# Mutating a nanobody against a STAS domain

The target is a STAS domain-containing protein, possibly represented here by a single domain. The site spans several strands, the helices beside them and neighbouring loops.

Target sequence: MSSGAPAGHPHVDTSQPLVMSLPAGPTREEVARLCAELAAAPPGEVRCRIDPHADGLAAVDALARLALAARRRGHRLTFHGAGPGLTALLRLTGLDEVL

Starting nanobody: EVQLLESGGGEVQPGGSLRLSCAASGFTFSDYLMSWYRQAPGKQREWVSTIKIGGRTNYAESVKGRFTISRDNAKNTLYLQMSSLRAEDTAVYYCAAGNLFAVGVTELRESDMDYWGQGTLVTVKP

A model of the two together, with the target as the first chain:
């Protein structure tokens, strides 16, 4: 059970972040399209929801590419929902420190 | 059931020190970015500090050099060592957890956090 944010802001938020999703087993073409979306969007907040089954080197590469694209464009990018395998791999490779 | 339980709050004189703890259960602690927030009476909750999954830390300018965030993944516990306390540090301090990695972000928004504690009161006497 998760609790919502305690401060709760009762407002209509039209400045909501750009939301994108990283699928399990992402292809290089899918990642390229997401990176292009980042490059095209005005700098701002981006939330990337990671499929809980995303794992392995393809997912690591995808996160690294997305992180680089976000930095180049000046986005504030957050990745959410990484499973334990991917989290461990990111920590092992040191990418959690660079991302 | 997820729980974040803060402790260590209390009354302290200006210039004093306190150490806050946040005991976590119900989730894989080491997979979560952890943050401290605080809310002074009559004010909006504000970000204080974050420790990322890899151990990198960030601080609000108002506390930099005085507060130290740390974590012990083996004990599922987050800490905030506060020193050189000032009257403006009087607030309820909240522990928060989020399953995220952040790029280009120093201060985390409340909406990025998945779980919140109930808070522990810190009072710095006038």
């Amino acid at each position: 059970m998760s609790s919502g944010a305690p401060a709760g802001h009762p407002h209509v938020d039209t400045s909501q972040p750009l939301v994108m999703s990283l699928p399990a087993g992402p292809t290089r073409e899918e990642v390229a399209r997401l990176c292009a979306e980042l490059a095209a969007a005005p700098p701002g907040e981006v939330r990337c929801r990671i499929d809980p089954h995303a794992d392995g080197l393809a997912a690591v590469d995808a996160l690294a590419r997305l992180a680089l694209a976000a930095r180049r464009r000046g986005h504030r990018l957050t990745f959410h929902g990484a499973g334990p395998g991917l989290t461990a791999l990111l920590r092992l490779t040191g990418l959690d420190e660079v991302l | 059931e997820v729980q974040l339980l803060e402790s260590g709050g209390g009354e302290v004189q200006p210039g004093g020190s306190l150490r806050l703890s946040c005991a976590a259960s119900g989730f894989t602690f080491s997979d979560y970015l952890m943050s401290w927030y605080r809310q002074a009476p009559g004010k909006q909750r504000e970000w204080v500090s974050t420790i990322k999954i890899g151990g990198r830390t960030n601080y609000a300018e108002s506390v930099k050099g005085r507060f130290t965030i740390s974590r012990d993944n083996a004990k599922n516990t987050l800490y905030l060592q506060m020193s050189s306390l000032r009257a403006e540090d009087t607030a309820v301090y909240y522990c928060a957890a989020g399953n995220l990695f952040a790029v280009g972000v120093t201060e985390l928004r409340e909406s990025d956090m998945d779980y919140w504690g109930q808070g522990t009161l810190v009072t710095v006497k006038p």

All structures and outcomes here are computed predictions, untested by experiment. Numbering runs sequentially along each chain and follows no antibody scheme. Each mutant is built from and compared with the incumbent, the best design so far.

## CDR2 and the first residues of CDR3

The first mutant combines R56Y and S111L. Binder Arg56 hydrogen-bonds to the target's Glu97 backbone, while Ser111 grazes target Arg47. Here's what the pair does to this binder: it lowers predicted affinity. Tyr56 rests against target Asp96 and Glu97 without the hydrogen bond, and Leu111 finds no lasting partner. Binder Asn99 also loses its bonds to target Gly81 and Ala82, so lost polar contacts may outweigh the new packing.

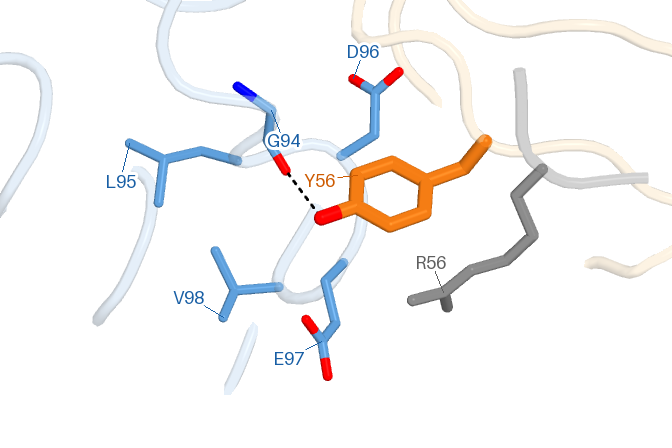
R56Y near target Asp96 and Glu97, with the old side chain gray, the new one orange and target residues blue. Only one of the repeated predictions is pictured each time, with dashes for its possible hydrogen bonds; a bond that most other predictions lack is treated as absent in the text.

R56Q and F101K replace the same arginine along with binder Phe101, which pairs backbones with target Phe79 and lies against Phe79, Thr87 and Leu90. Owing to these mutations, the complex is predicted to weaken. The mutant cannot be placed reliably. Burying a charged lysine among hydrophobic residues is a plausible cost, though Gln56 may contribute.

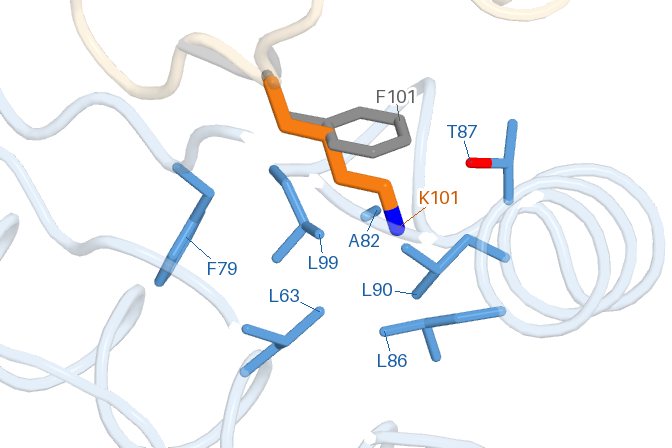
F101K laid onto the earlier design's pose, among target Phe79, Thr87 and Leu90.

G55S alters a binder glycine with no regular partner, and L100G removes a side chain lying across target Thr78 and His80. This variant is one to drop, with worse predicted binding. Its placement is uncertain, but glycine at 100 would give up packing and probably loosen CDR3.

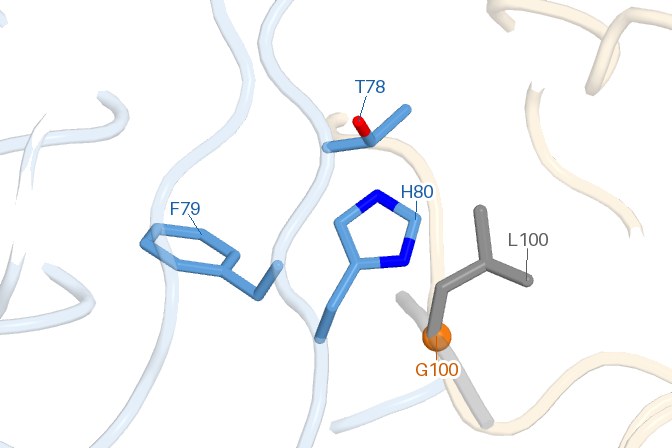
L100G beside target Thr78, Phe79 and His80.

I53L and F101L change binder Ile53, which skims target Thr87, Arg91 and Asp96, and the ring lodged against Phe79, Thr87 and Leu90. The predicted outcome for target engagement is a large improvement, and this mutant becomes the incumbent. Leu101 keeps the backbone bond and the packing with Phe79 and Leu90, while Leu53 stays peripheral. Binder Asn99 loses its bond to target Gly81. Leucine may fit the pocket more comfortably, but the contacts do not explain the gain, and neither mutation can take sole credit.

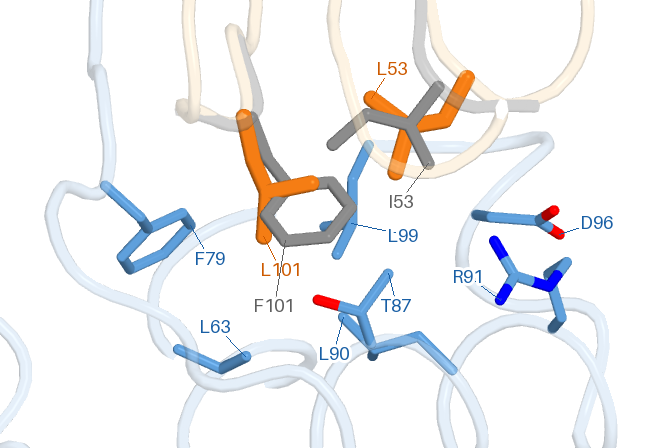
F101L and I53L with target Phe79, Thr87, Leu90 and Asp96.

## The CDR1 salt bridge and the Phe79 pocket

D31G and R56G remove binder Asp31, which touches target Thr87 and forms a salt bridge with Arg91, and Arg56, which bonds to the target's Glu97 backbone. Here's what the glycines do: they sharply lower predicted affinity. Gly31 only brushes Thr87. The CDR2 backbone gains bonds to target Asp96 and Glu97, and binder Asn99 regains target Gly81, but these apparently cannot offset the missing side chains and added flexibility.

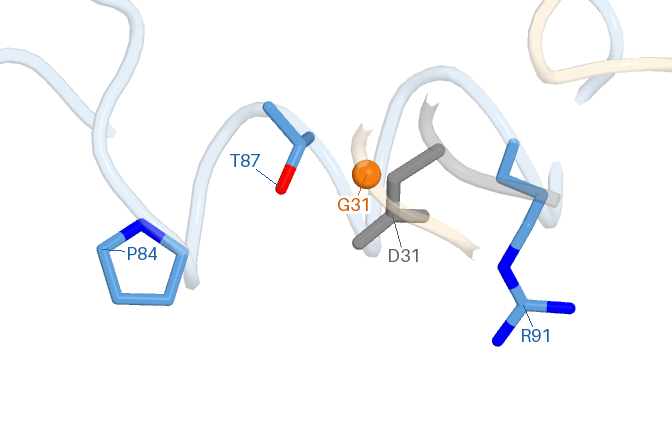
D31G facing target Pro84, Thr87 and Arg91.

L100G again strips the side chain covering target Thr78 and His80, now alongside T106P at a binder position without a settled contact. Owing to this pair, the modelled complex weakens greatly. No dependable binding geometry emerges. Both Gly100 mutants share that result, which suggests that Leu100 matters, although proline could also distort the loop.

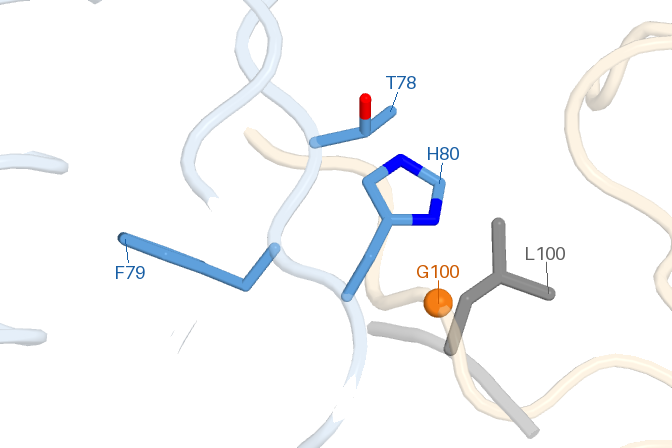
L100G over the target strand from Thr78 to His80.

R56E reverses the binder charge next to target Glu97, and L101W enlarges the residue touching target Phe79 and Leu90. The variant is dropped, as it is expected to bind worse. Trp101 additionally reaches target Thr87, Asp96 and Leu99, but binder Val103 loses its packing against target Leu77, and Glu56 disengages. The indole may crowd its neighbour, and the target's acidic patch may repel glutamate.

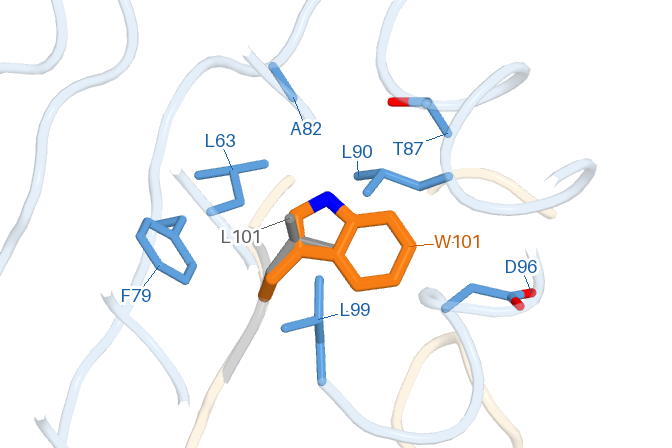
L101W among target Phe79, Thr87, Leu90, Asp96 and Leu99.

## CDR3 along the target strand and the His75 loop

G104N and R109P come next. Binder Gly104 lightly touches target Arg71 and His75, while Arg109 forms a salt bridge with target Glu45 but sits near the like-charged Arg47. The computed outcome for engagement is an improvement, and both mutations carry forward. Asn104 hydrogen-bonds to the His75 backbone, and Pro109 makes no persistent contact. The new bond, perhaps with relief of repulsion, seems to outweigh the lost salt bridge.

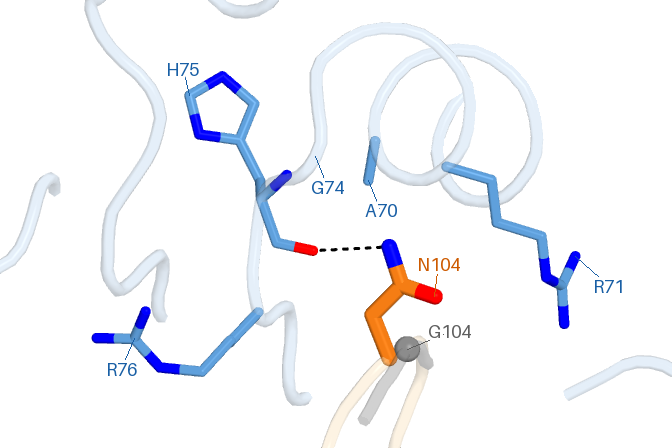
G104N beside target Arg71, Gly74 and His75.

D31A removes the binder's carboxylate from target Thr87 and Arg91, while L101T puts a small polar residue where leucine meets target Phe79 and Leu90. Here's what these mutations do: they cut predicted affinity steeply. The binder shifts, Ala31 loses touch, and Thr101 keeps Phe79 but trades Leu90 for packing and a hydrogen bond with target Ala82. A broken salt bridge and an underfilled pocket are both likely costs.

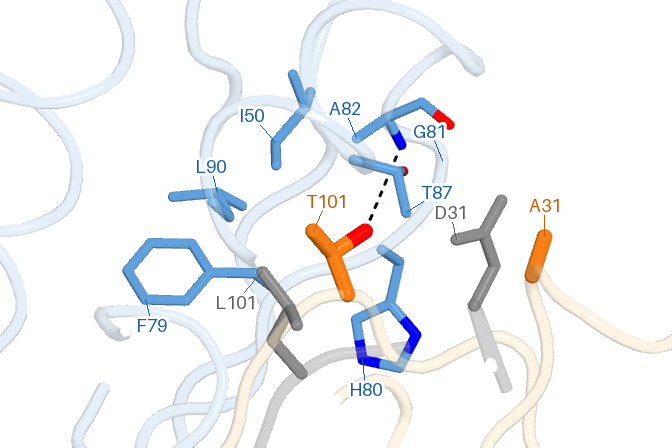
L101T and D31A with target Phe79, Ala82, Thr87 and Leu90.

V103A and N104D change adjacent binder residues. Val103 pairs backbones with target Leu77 and nestles among Ala67, Arg71 and Leu77, while Asn104 holds the target's His75 backbone. Owing to these changes, the predicted complex is much weaker. Ala103 moves its backbone bond and packing to target Leu99, and Asp104 merely grazes Arg71. This stretch appears to lose its anchorage on the strand, despite contacts gained elsewhere in CDR3.

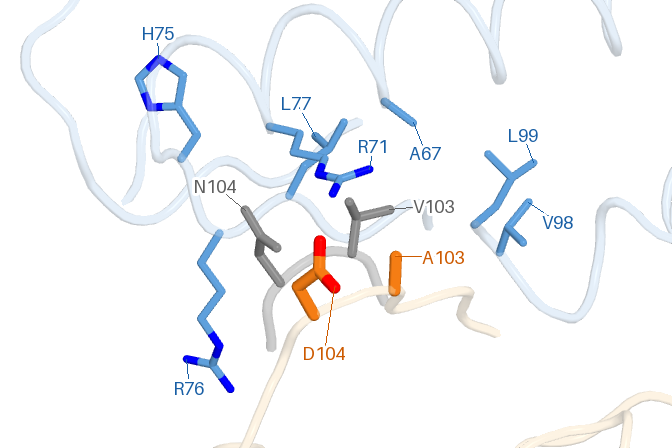
V103A and N104D with target Arg71, His75, Leu77 and Leu99.

R56G accompanies V103I. In this incumbent, binder Arg56 bonds to the target's Val98 backbone near Arg71, and Val103 sits against target Ala67, Arg71 and Leu77. This variant is a drop, with far worse predicted binding. Ile103 keeps valine's contacts and adds target Leu99, whereas Gly56 holds nothing consistently. Losing the arginine is the more visible cause, though isoleucine could also be a tight fit.

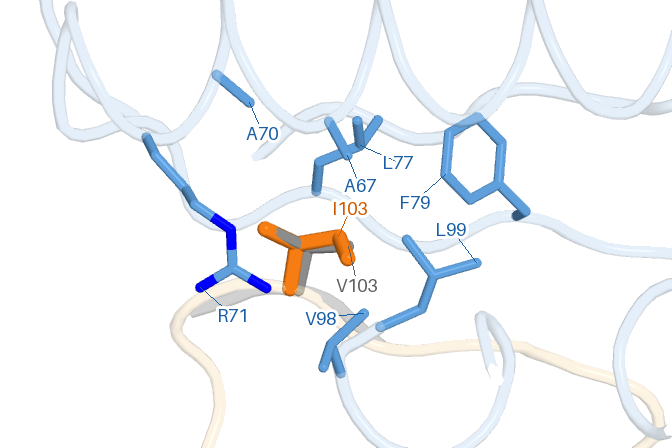
V103I among target Ala67, Arg71, Leu77 and Leu99.

K52R changes a binder lysine just within reach of target Leu99, and N104D replaces the amide bonded to target His75. The predicted outcome for engagement is a loss. Arg52 leans on Leu99 and Asp104 forms a salt bridge with target Arg71, but the His75 bond disappears. Aspartate's side chain cannot donate a hydrogen bond to a backbone carbonyl, which may help explain both Asp104 results.

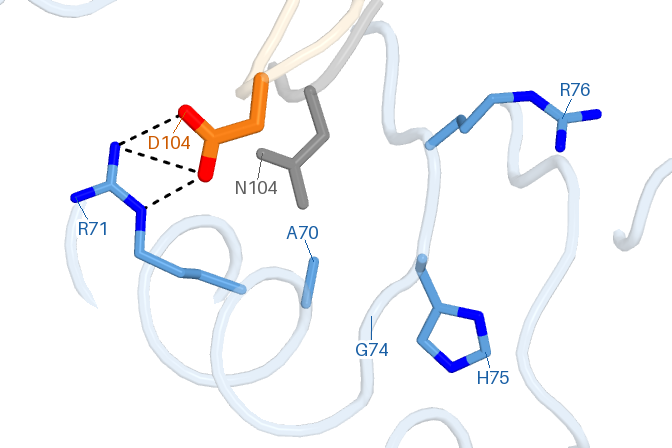
N104D near target Arg71, His75 and Arg76.

L101F returns a ring to the binder position touching target Phe79 and Leu90, while N104L makes the partner of target His75 nonpolar. Here's what the combination does: it greatly reduces predicted affinity. The placement is too uncertain to read contacts from. Leucine cannot reproduce asparagine's side-chain bond, and Phe101 undoes part of an earlier gain, so either could be responsible.

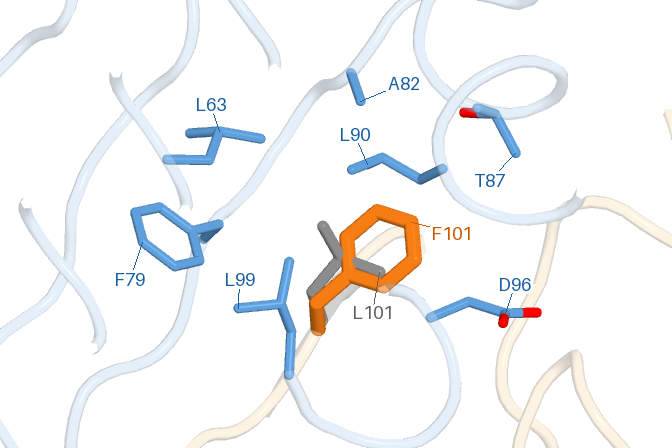
L101F surrounded by target Leu63, Phe79, Leu90 and Leu99.

L101I reshapes the binder side chain against target Phe79 and Leu90, and V103A shortens the one against target Ala67, Arg71 and Leu77. Owing to the pair, the complex is expected to weaken substantially. The backbone pairing survives, Ile101 adds target Asp96, and CDR1 and CDR2 gain contacts. Ala103, however, gives up Ala67 and Arg71 while picking up target Leu99. Side-chain shape seems to matter even when the strand pairing holds.

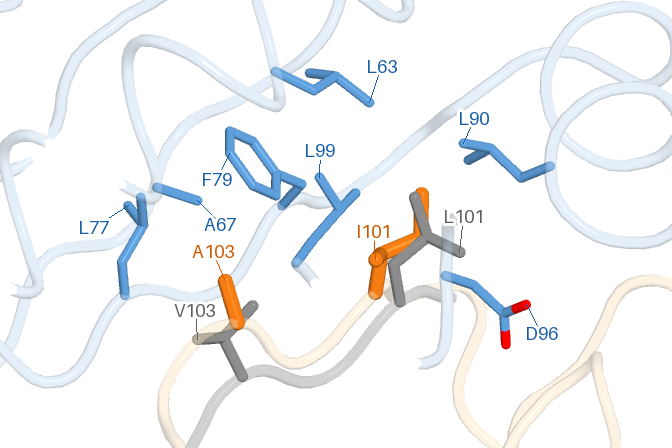
L101I and V103A with target Ala67, Leu77, Phe79 and Leu90.

## The charged rim and the hydrophobic centre

L108P and P109R move the binder's proline back a position and restore arginine at 109. Neither outgoing residue has a stable target contact. This variant is a keeper, predicted to bind better, and becomes the incumbent. Arg109 recovers its salt bridge with target Glu45, still near Arg47, and binder Arg56 regains the target's Glu97 backbone. Pro108 stays off the target but may stiffen the loop. The result hints that the earlier gain owes more to Asn104 than to removing arginine.

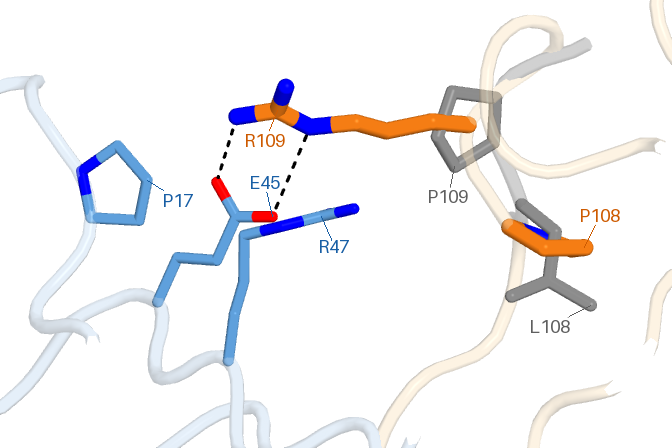
P109R and L108P near target Pro17, Glu45 and Arg47.

D31Q neutralizes the binder residue at target Thr87 and Arg91, and V103W enlarges the valine enclosed by target Ala67, Arg71, Leu77 and Leu99. The modelled outcome for engagement is a large loss. Gln31 touches target Pro84 and Thr87 without a salt bridge. Trp103 reaches target Phe79 and Leu90 and bonds to the Asp96 backbone, but abandons the Leu77 pairing. The ring is probably too bulky for valine's niche, and new hydrogen bonds elsewhere in CDR3 do not compensate.

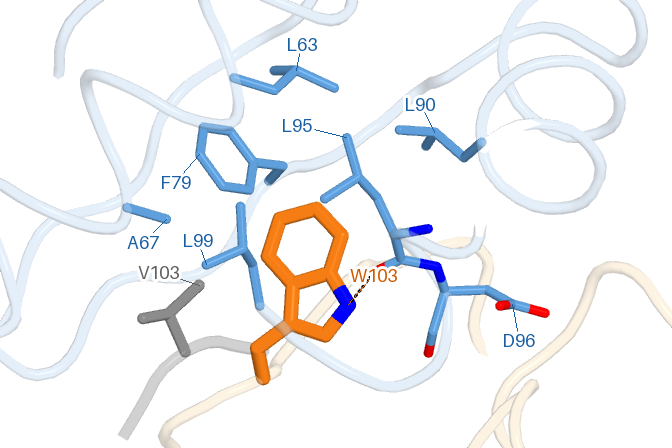
V103W among target Ala67, Phe79, Leu90, Asp96 and Leu99.

R56Y and L101F introduce aromatic rings. Binder Arg56 touches target Glu97 and bonds to its backbone, close to Arg71, while Leu101 contacts target Phe79, Leu90 and Leu99. Here's what the rings do: they lower predicted affinity by a wide margin. Both keep essentially the same packing and hydrogen bonds, so the contacts offer no explanation. The result agrees with a preference for Arg56 and Leu101 without separating them.

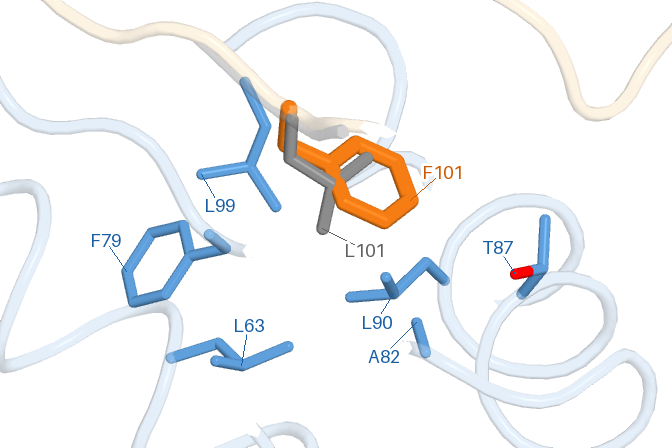
L101F against target Phe79, Leu90 and Leu99.

## The whole interface

The best design is the incumbent produced by L108P and P109R. It differs from the start by I53L, F101L, G104N and L108P, has a confidently modelled interface, and is predicted to bind far better.

Final nanobody: EVQLLESGGGEVQPGGSLRLSCAASGFTFSDYLMSWYRQAPGKQREWVSTIKLGGRTNYAESVKGRFTISRDNAKNTLYLQMSSLRAEDTAVYYCAAGNLLAVNVTEPRESDMDYWGQGTLVTVKP

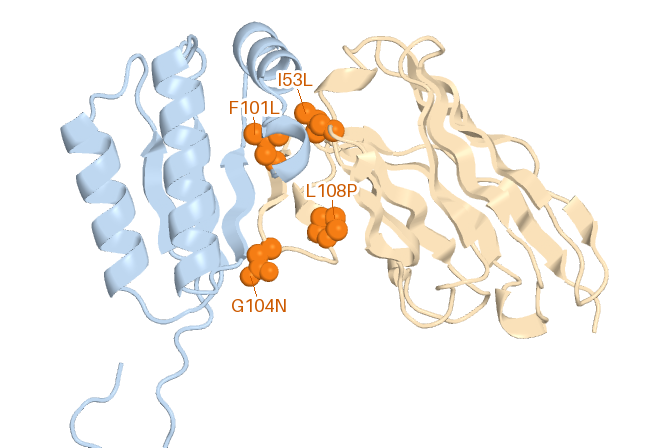
The final complex, with the target pale blue, the binder pale orange and side chains that differ from the start as orange spheres.

The predictions favor a CDR3 whose backbone pairs with target Phe79 and Leu77 through binder positions 101 and 103. Moderate aliphatic side chains suit these positions: leucine at 101, against target Phe79, Leu90 and Leu99, and valine at 103, against target Ala67, Arg71, Leu77 and Leu99. On either side, binder Leu100 covers target Thr78 and His80, and the neutral amide of binder Asn104 bonds to the target's His75 backbone.

Around this centre, the predictions favor complementary charges: binder Asp31 for target Arg91, binder Arg56 at target Glu97, and binder Arg109 for target Glu45. Binder Asp112 also pairs with target Arg47, though no mutant tests it.

Because every mutant carries two mutations, these preferences remain inferences. The predictions argue against glycine at 100, aromatic, polar or beta-branched residues at 101, resizing Val103, aspartate or leucine at 104, and removing the charges at 31 and 56. They favor a close fit that preserves the backbone pairing and salt bridges over simply touching more of the target.